User: The target is 7,8-dihydroneopterin aldolase from Sphingobacteriaceae.

Target sequence: MLKVALHDVKFYAYHGFYAEEQILGGKYLVDVEVIFNPKKVDDDLVNTVNYEELYSILSAEMKQPRKLLETLVQEMIDQITQKFPFLAQVKIGLKKLNPPLPGEVGYSLVEITWIKEA

Starting nanobody, numbered sequentially like the target: QVQLQESGGGLVQAGGSLRLSCAASGSSVSTNNVTWYRQAPGKQREWVATMLSNGIPQYASSVEGRFTLSRDNAKNTVYLQMNSLKPEDTAVYYCNLYDDTKPYWGQGTQVTVSS

Predicted complex (target, then binder):
Amino acid sequence: MLKVALHDVKFYAYHGFYAEEQILGGKYLVDVEVIFNPKKVDDDLVNTVNYEELYSILSAEMKQPRKLLETLVQEMIDQITQKFPFLAQVKIGLKKLNPPLPGEVGYSLVEITWIKEA
Amino acid sequence: QVQLQESGGGLVQAGGSLRLSCAASGSSVSTNNVTWYRQAPGKQREWVATMLSNGIPQYASSVEGRFTLSRDNAKNTVYLQMNSLKPEDTAVYYCNLYDDTKPYWGQGTQVTVSS
């Protein structure tokens, strides 16, 4: 199986439950990994998922503010699996840098792994 | 507005063949992914095959080798040639076109395979 991935995709966005997050925004990193069976043509592997297309979906979803980061990650998965229904697996991790917690925390993580049912 | 119209469904004996068509208007089959799904009574909608915009087809394992996608850009239509049909292939077949971040659906066409 072939993996196509983008790691540490940087965004500034206005997600979050608290008003300060929605007004001031924050820094986010997104990881996306997709797994599928590649098509072989004339002894060459043909990559059927372009990472630019993955980026476009992540970018579009990051422009839509969400209160819950879990909702945002699920929407990204839904869009990717609708566009590429042949994928076997999609994993998306969303890191919020410097989250609004009482201590010093580098990031919080929400991650969903979607696996196609047989 | 984007519209999809499936056609070519019907009743066929097991081992027979049908060719489904998905005709699009308002969007192009040459620049967008077009996917066939099917849904049998009481079951969830199942992915069948996808024609990628670059012309590379993808098939579910249950139909690979029996079903073949093709595309006619001049008619803005994607075809699903279904050979060696089995009673398990009985379903309503839906075509889907994914344009940017928006999916569009047809109304479906019934395929019934009798033993």

Advisor: Every structure and binding effect here is inferred by computation, not observed in an experiment.

User: The nanobody's L52 rests on target T48 and F86, while its Y98 hydrogen-bonds to target Q79 and lies against Q82 and K83. Do L52→V and Y98→D together bring stronger binding?

Advisor: No, predicted binding weakens greatly. No reliable pose emerges. Both side chains shrink and may lose useful contact, but their effects cannot be separated.

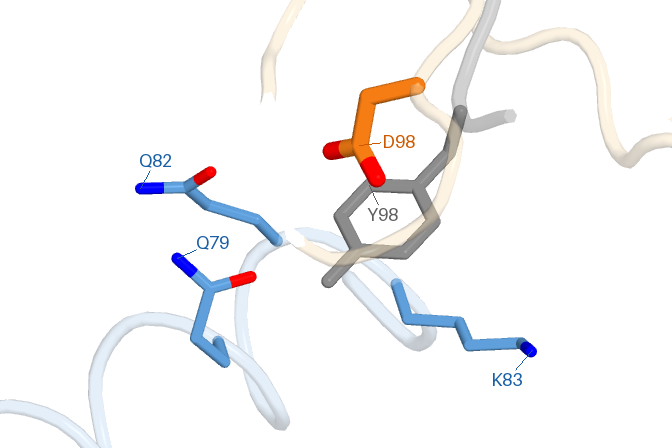
Y98→D near target Q79, Q82 and K83, with the old side chain gray, the new one orange and target residues blue. Dashes in these pictures mark polar contacts in a single prediction; a bond that most other predictions lack is treated as absent in the text.

User: P57 and Y59 in CDR2 only graze target K39. How would P57→Q with Y59→Q change engagement?

Advisor: Predicted engagement stays about the same. Both glutamines still just brush K39. The nanobody's Q58 gains a hydrogen bond to target T48, without evident benefit.

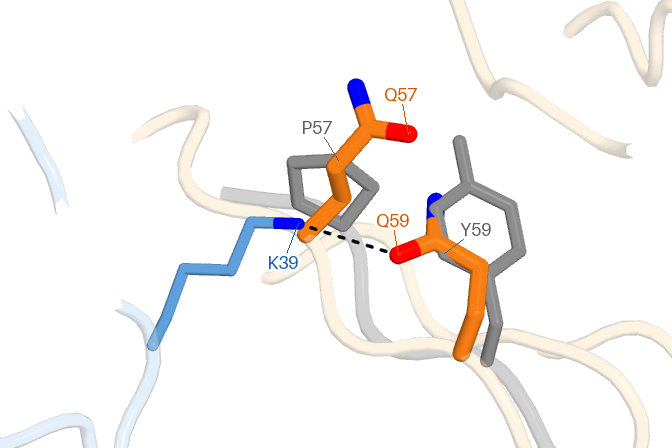
P57→Q and Y59→Q beside target K39.

User: N33 in CDR1 hydrogen-bonds to the backbone of target K83, and P103 in CDR3 skims target Q82. State how N33→P with P103→V alters the interaction.

Advisor: The predicted interaction is sharply diminished, with no dependable pose. Proline cannot make asparagine's hydrogen bond and constrains the backbone, though the valine may share responsibility.

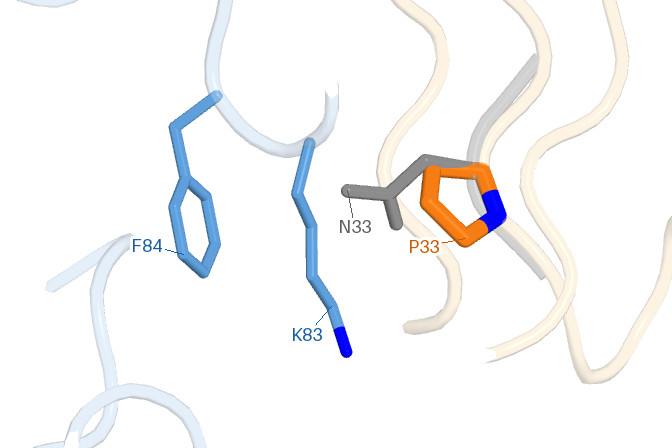
N33→P near target K83 and F84.

User: Back at P57, on the fringe of target K39, what does P57→K alone do to the strength of the complex?

Advisor: It weakens the modelled complex severely, and no convincing pose forms. A positive charge near K39 could be unwelcome, but so slight an original contact explains little.

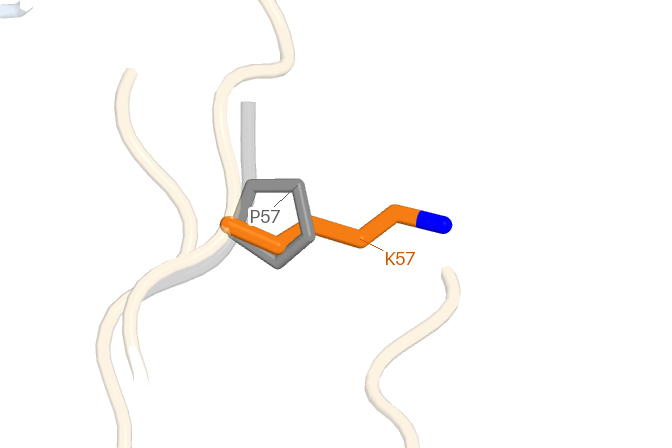
P57→K, with no target residue close enough to show.

User: Before I order P57→S with Y59→F, again at the edge of target K39, does the pair hurt binding?

Advisor: Yes, predicted binding suffers badly, leaving no credible pose. Glutamines were tolerated at both positions, so the contacts offer no clear explanation.

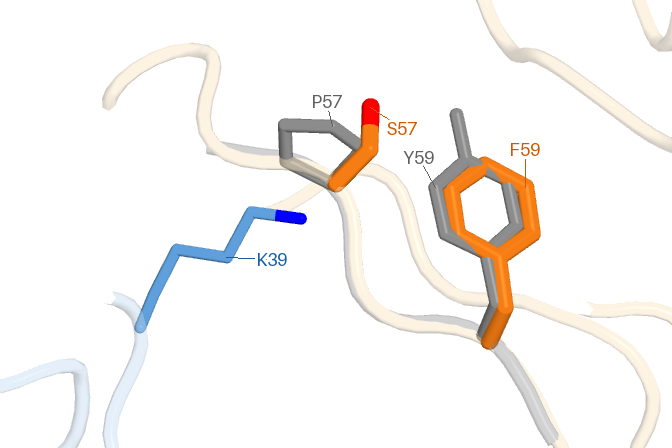
P57→S and Y59→F near target K39.

User: Y98 in CDR3 meets target Q79, Q82 and K83. True or false: Y98→E would favor binding.

Advisor: False; predicted binding is roughly unaffected. However, the nanobody adopts a different pose, with E98 forming a salt bridge to target K63. That does not show that glutamate can replace tyrosine at the original site, and the starting design stays.

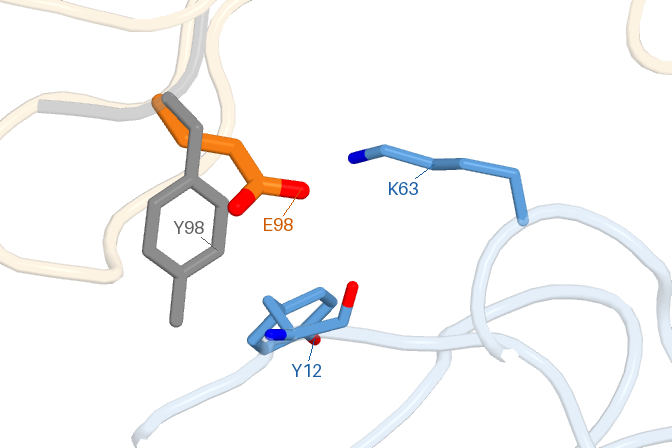
Y98→E with target Y12 and K63.

User: T35 in CDR1 sits against target P85, and P103 scarcely reaches target Q82. Do T35→I and P103→L bind more strongly than the best design so far?

Advisor: No, computed binding is far weaker. No trustworthy pose appears. Either larger, greasier side chain might fit poorly, and the pair does not reveal which.

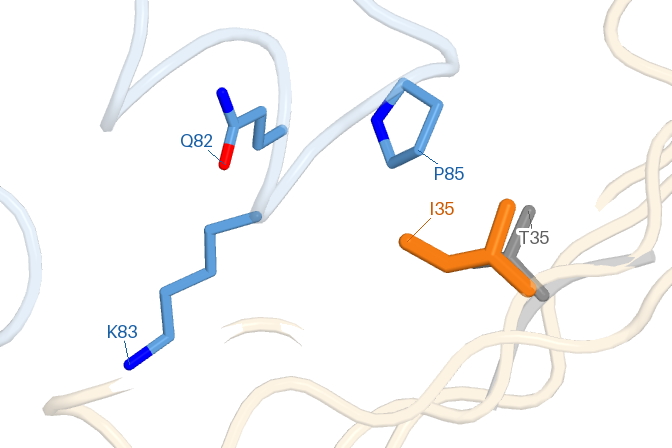
T35→I near target Q82, K83 and P85.

User: How would P103→T alone, replacing that faint touch on target Q82, change engagement?

Advisor: It strengthens predicted engagement and is carried forward. T103 settles against Q82, and the backbone of the nanobody's T101 gains a hydrogen bond to target Q79, although Y98 loses its bond to the Q79 backbone. Replacing the rigid proline with a small polar residue may let CDR3 fit these glutamines better.

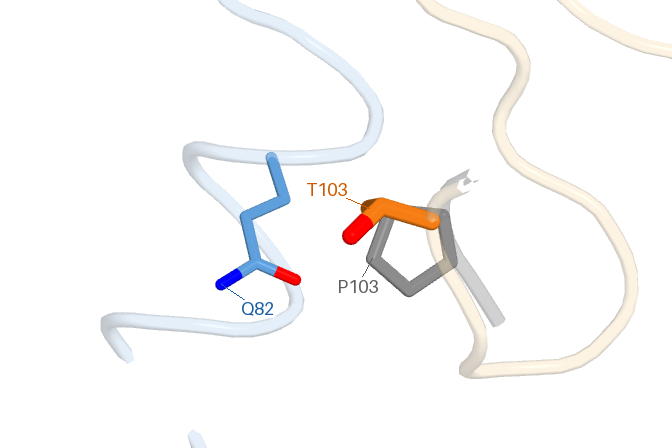
P103→T beside target Q82.

User: In CDR2, I56 contacts target K39 and V46, and Q58 contacts target F86. State how I56→V with Q58→Y alters the interaction.

Advisor: The predicted interaction is enhanced, and both mutations join T103 in the best design so far. V56 touches target K39 and T48. Y58 lies against target K39, T48 and F86 and hydrogen-bonds to T48 and the N37 backbone, while the nanobody's Y37 loses contact with target P85. Tyrosine's broad ring and hydroxyl plausibly suit this partly polar patch, though this round cannot divide the credit.

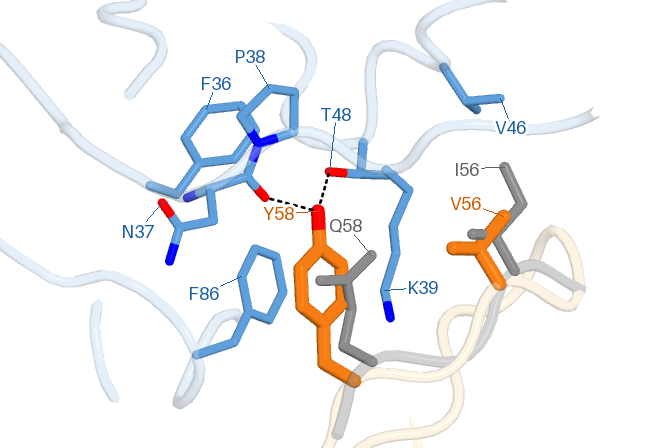
Q58→Y and I56→V among target N37, K39, V46, T48 and F86.

User: T101 hydrogen-bonds through its backbone to target Q79. What does T101→S do to the complex's strength?

Advisor: Nothing notable is predicted, so T101 stays. Serine keeps the bond, which presumably needs no side-chain methyl. The nanobody's Y37 regains target P85, and T103 trades packing on target Q82 for a hydrogen bond.

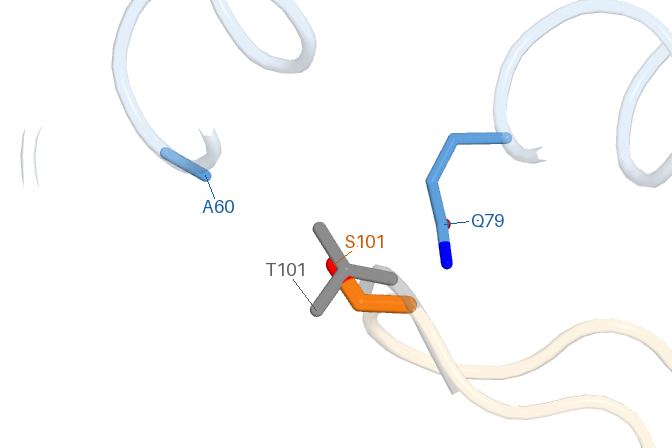
T101→S near target A60 and Q79.

User: V56 touches target K39 and T48, and P57 now has a backbone hydrogen bond to K39. Before V56→I with P57→T goes on the order sheet, does it hurt binding?

Advisor: No, it is essentially neutral in the prediction. I56 adds contact with target V46, and T57 keeps the backbone bond. Restoring isoleucine at no apparent cost suggests that Y58 supplied the earlier gain.

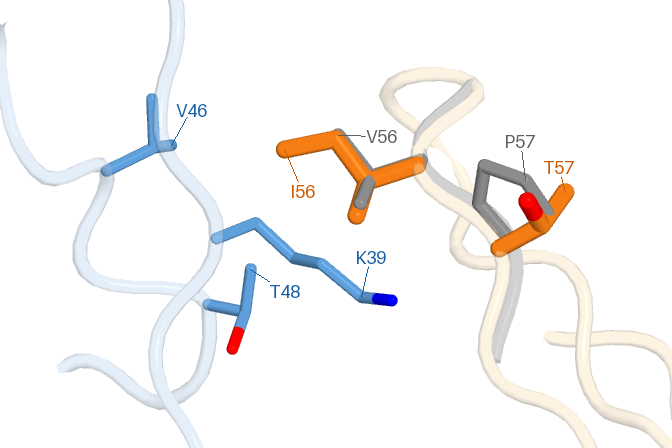
V56→I and P57→T near target K39, V46 and T48.

User: True or false: P57→T alone, at that backbone bond to target K39, would favor binding.

Advisor: False; binding is expected to stay about level. The bond persists, probably because threonine presents its backbone much as proline does.

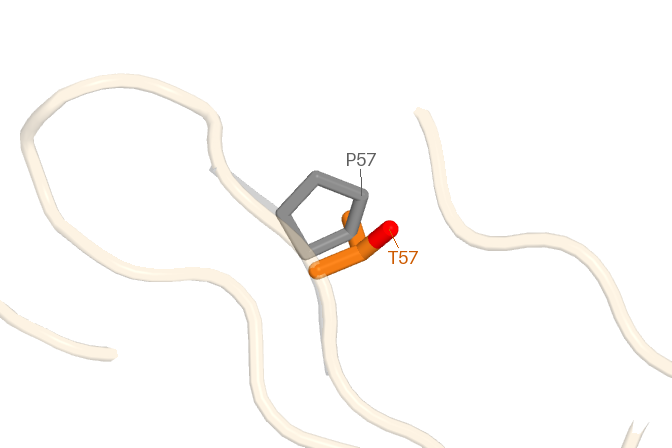
P57→T, with no target residue near enough to draw.

User: T31 in CDR1 has no steady target contact. Does T31→N, together with P57→T beside target K39, bring stronger binding?

Advisor: No; predicted binding roughly matches the best design so far. N31 likewise finds no lasting partner, T57 keeps the backbone bond, and the nanobody's Y37 touches target P85 again without apparent benefit.

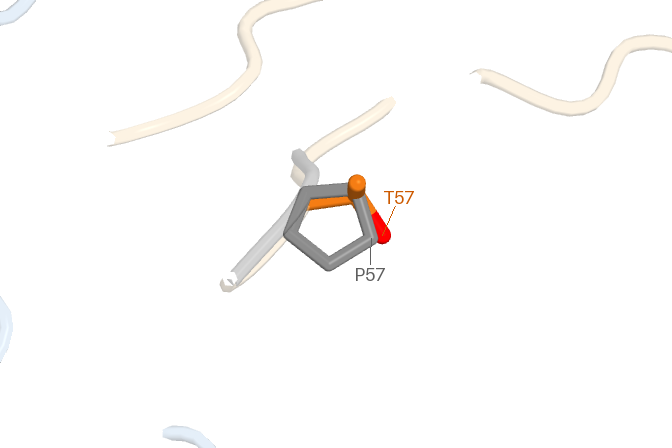
P57→T, shown without any nearby target residue.

User: Y98 and the T101 backbone both hydrogen-bond to target Q79, and Y98 also leans on target Q82 and K83. How would Y98→H with T101→N change engagement?

Advisor: It greatly weakens modelled engagement. The pose changes, placing H98 on target Y12 and N101 on target K10. Losing the hold around Q79 may be the cause, but neither mutation can be singled out.

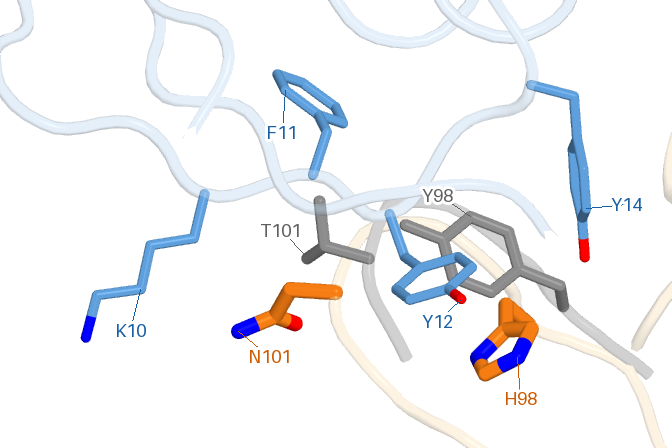
Y98→H and T101→N with target K10, F11, Y12 and Y14.

User: Y58 spans target N37, K39, T48 and F86, and T101 bonds to target Q79. State how Y58→K with T101→S alters the interaction.

Advisor: The computed interaction is heavily diminished, and no clear pose remains. Since T101→S alone was neutral, lysine is the likely cause. It lacks the ring and would bring a positive charge beside target K39.

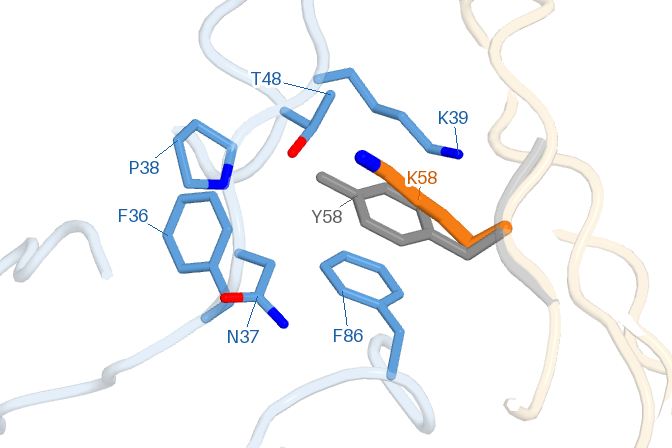
Y58→K near target N37, K39, T48 and F86.

User: T35 rests on target P85. What does T35→V do to the strength of the complex?

Advisor: It markedly weakens the predicted complex, which has no reliable pose. Valine is nearly threonine's size, so the lost hydroxyl may matter more than bulk, consistent with the earlier pair containing T35→I. The target contacts do not reveal that hydroxyl's role.

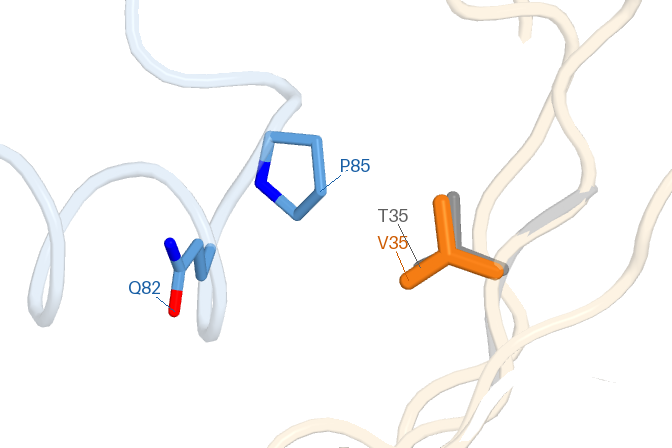
T35→V near target Q82 and P85.

User: Before I order Y58→I, replacing the residue that meets target N37, K39, T48 and F86, does it hurt binding?

Advisor: Yes, predicted binding suffers greatly. The nanobody shifts to another pose, with I58 against target S56. Isoleucine cannot supply tyrosine's hydrogen bonds or flat ring, so hydrophobicity alone seems insufficient here.

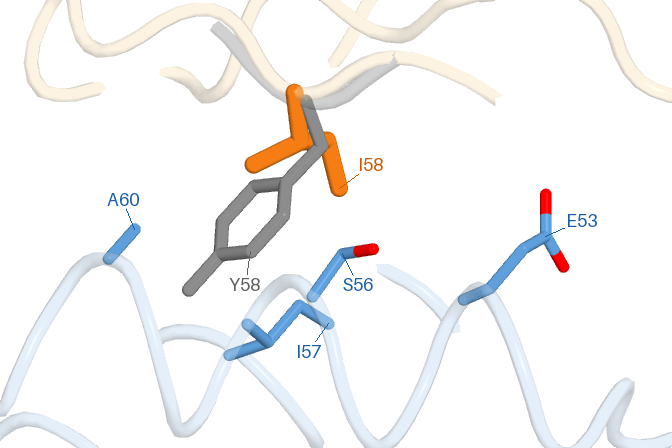
Y58→I with target E53, S56, I57 and A60.

User: S28 in CDR1 makes no persistent target contact. True or false: S28→T would favor binding.

Advisor: False; predicted binding hardly changes. T28 also lacks a steady partner, so its extra methyl probably has nothing to contribute.

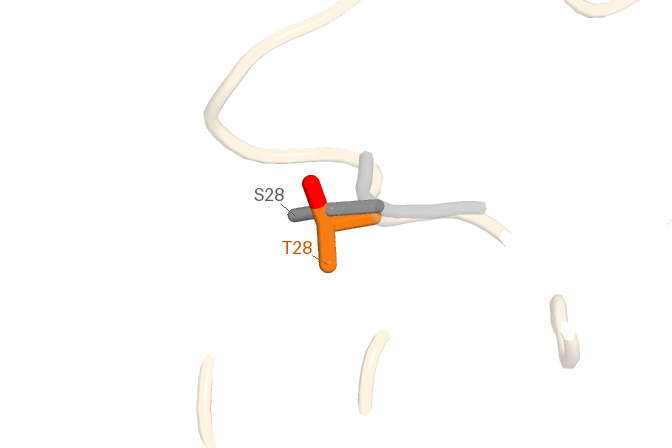
S28→T, with no target residue close by.

User: L52 in CDR2 lies on target T48 and F86. Does L52→I bring stronger binding?

Advisor: No; modelled binding is about equal, and L52 stays. I52 loses T48 but keeps F86, suggesting that contact with the aromatic ring is enough here.

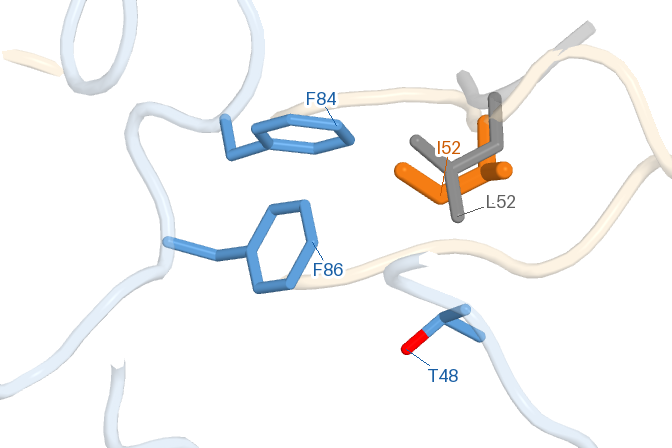
L52→I near target T48, F84 and F86.

User: Which design is best overall?

Advisor: The one carrying I56→V, Q58→Y and P103→T. It is predicted to bind far better than the start, with moderate confidence in its interface.

Final sequence: QVQLQESGGGLVQAGGSLRLSCAASGSSVSTNNVTWYRQAPGKQREWVATMLSNGVPYYASSVEGRFTLSRDNAKNTVYLQMNSLKPEDTAVYYCNLYDDTKTYWGQGTQVTVSS

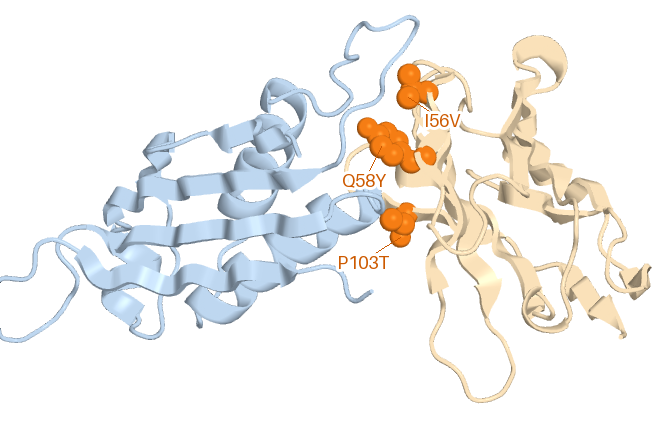
The whole final complex, with the target pale blue, the nanobody pale orange and the changed side chains as orange spheres.

User: What does this target want from a binder?

Advisor: The predictions favor covering two neighboring patches. On the target's loops, they favor tyrosine at nanobody position 58, packing against K39, T48 and F86 while hydrogen-bonding to N37 and T48. Leucine or isoleucine suits position 52, and valine or isoleucine suits 56. The nanobody's T35, T50 and W47 cover target P85, with W47 also reaching F86, although T50 and W47 are never varied.

Along the target helix bearing Q79, Q82 and K83, the predictions favor threonine at nanobody position 103 and threonine or serine at 101, whose backbone bonds to Q79. The nanobody's Y98 and N33 seem worth keeping for their hydrogen bonds, though the evidence for N33 comes from a paired mutation.

They disfavor lysine at nanobody positions 57 and 58, isoleucine at 58, and hydrophobic replacements for T35. Conservative changes at 28 and 31, which lack steady target contact, bring no predicted gain.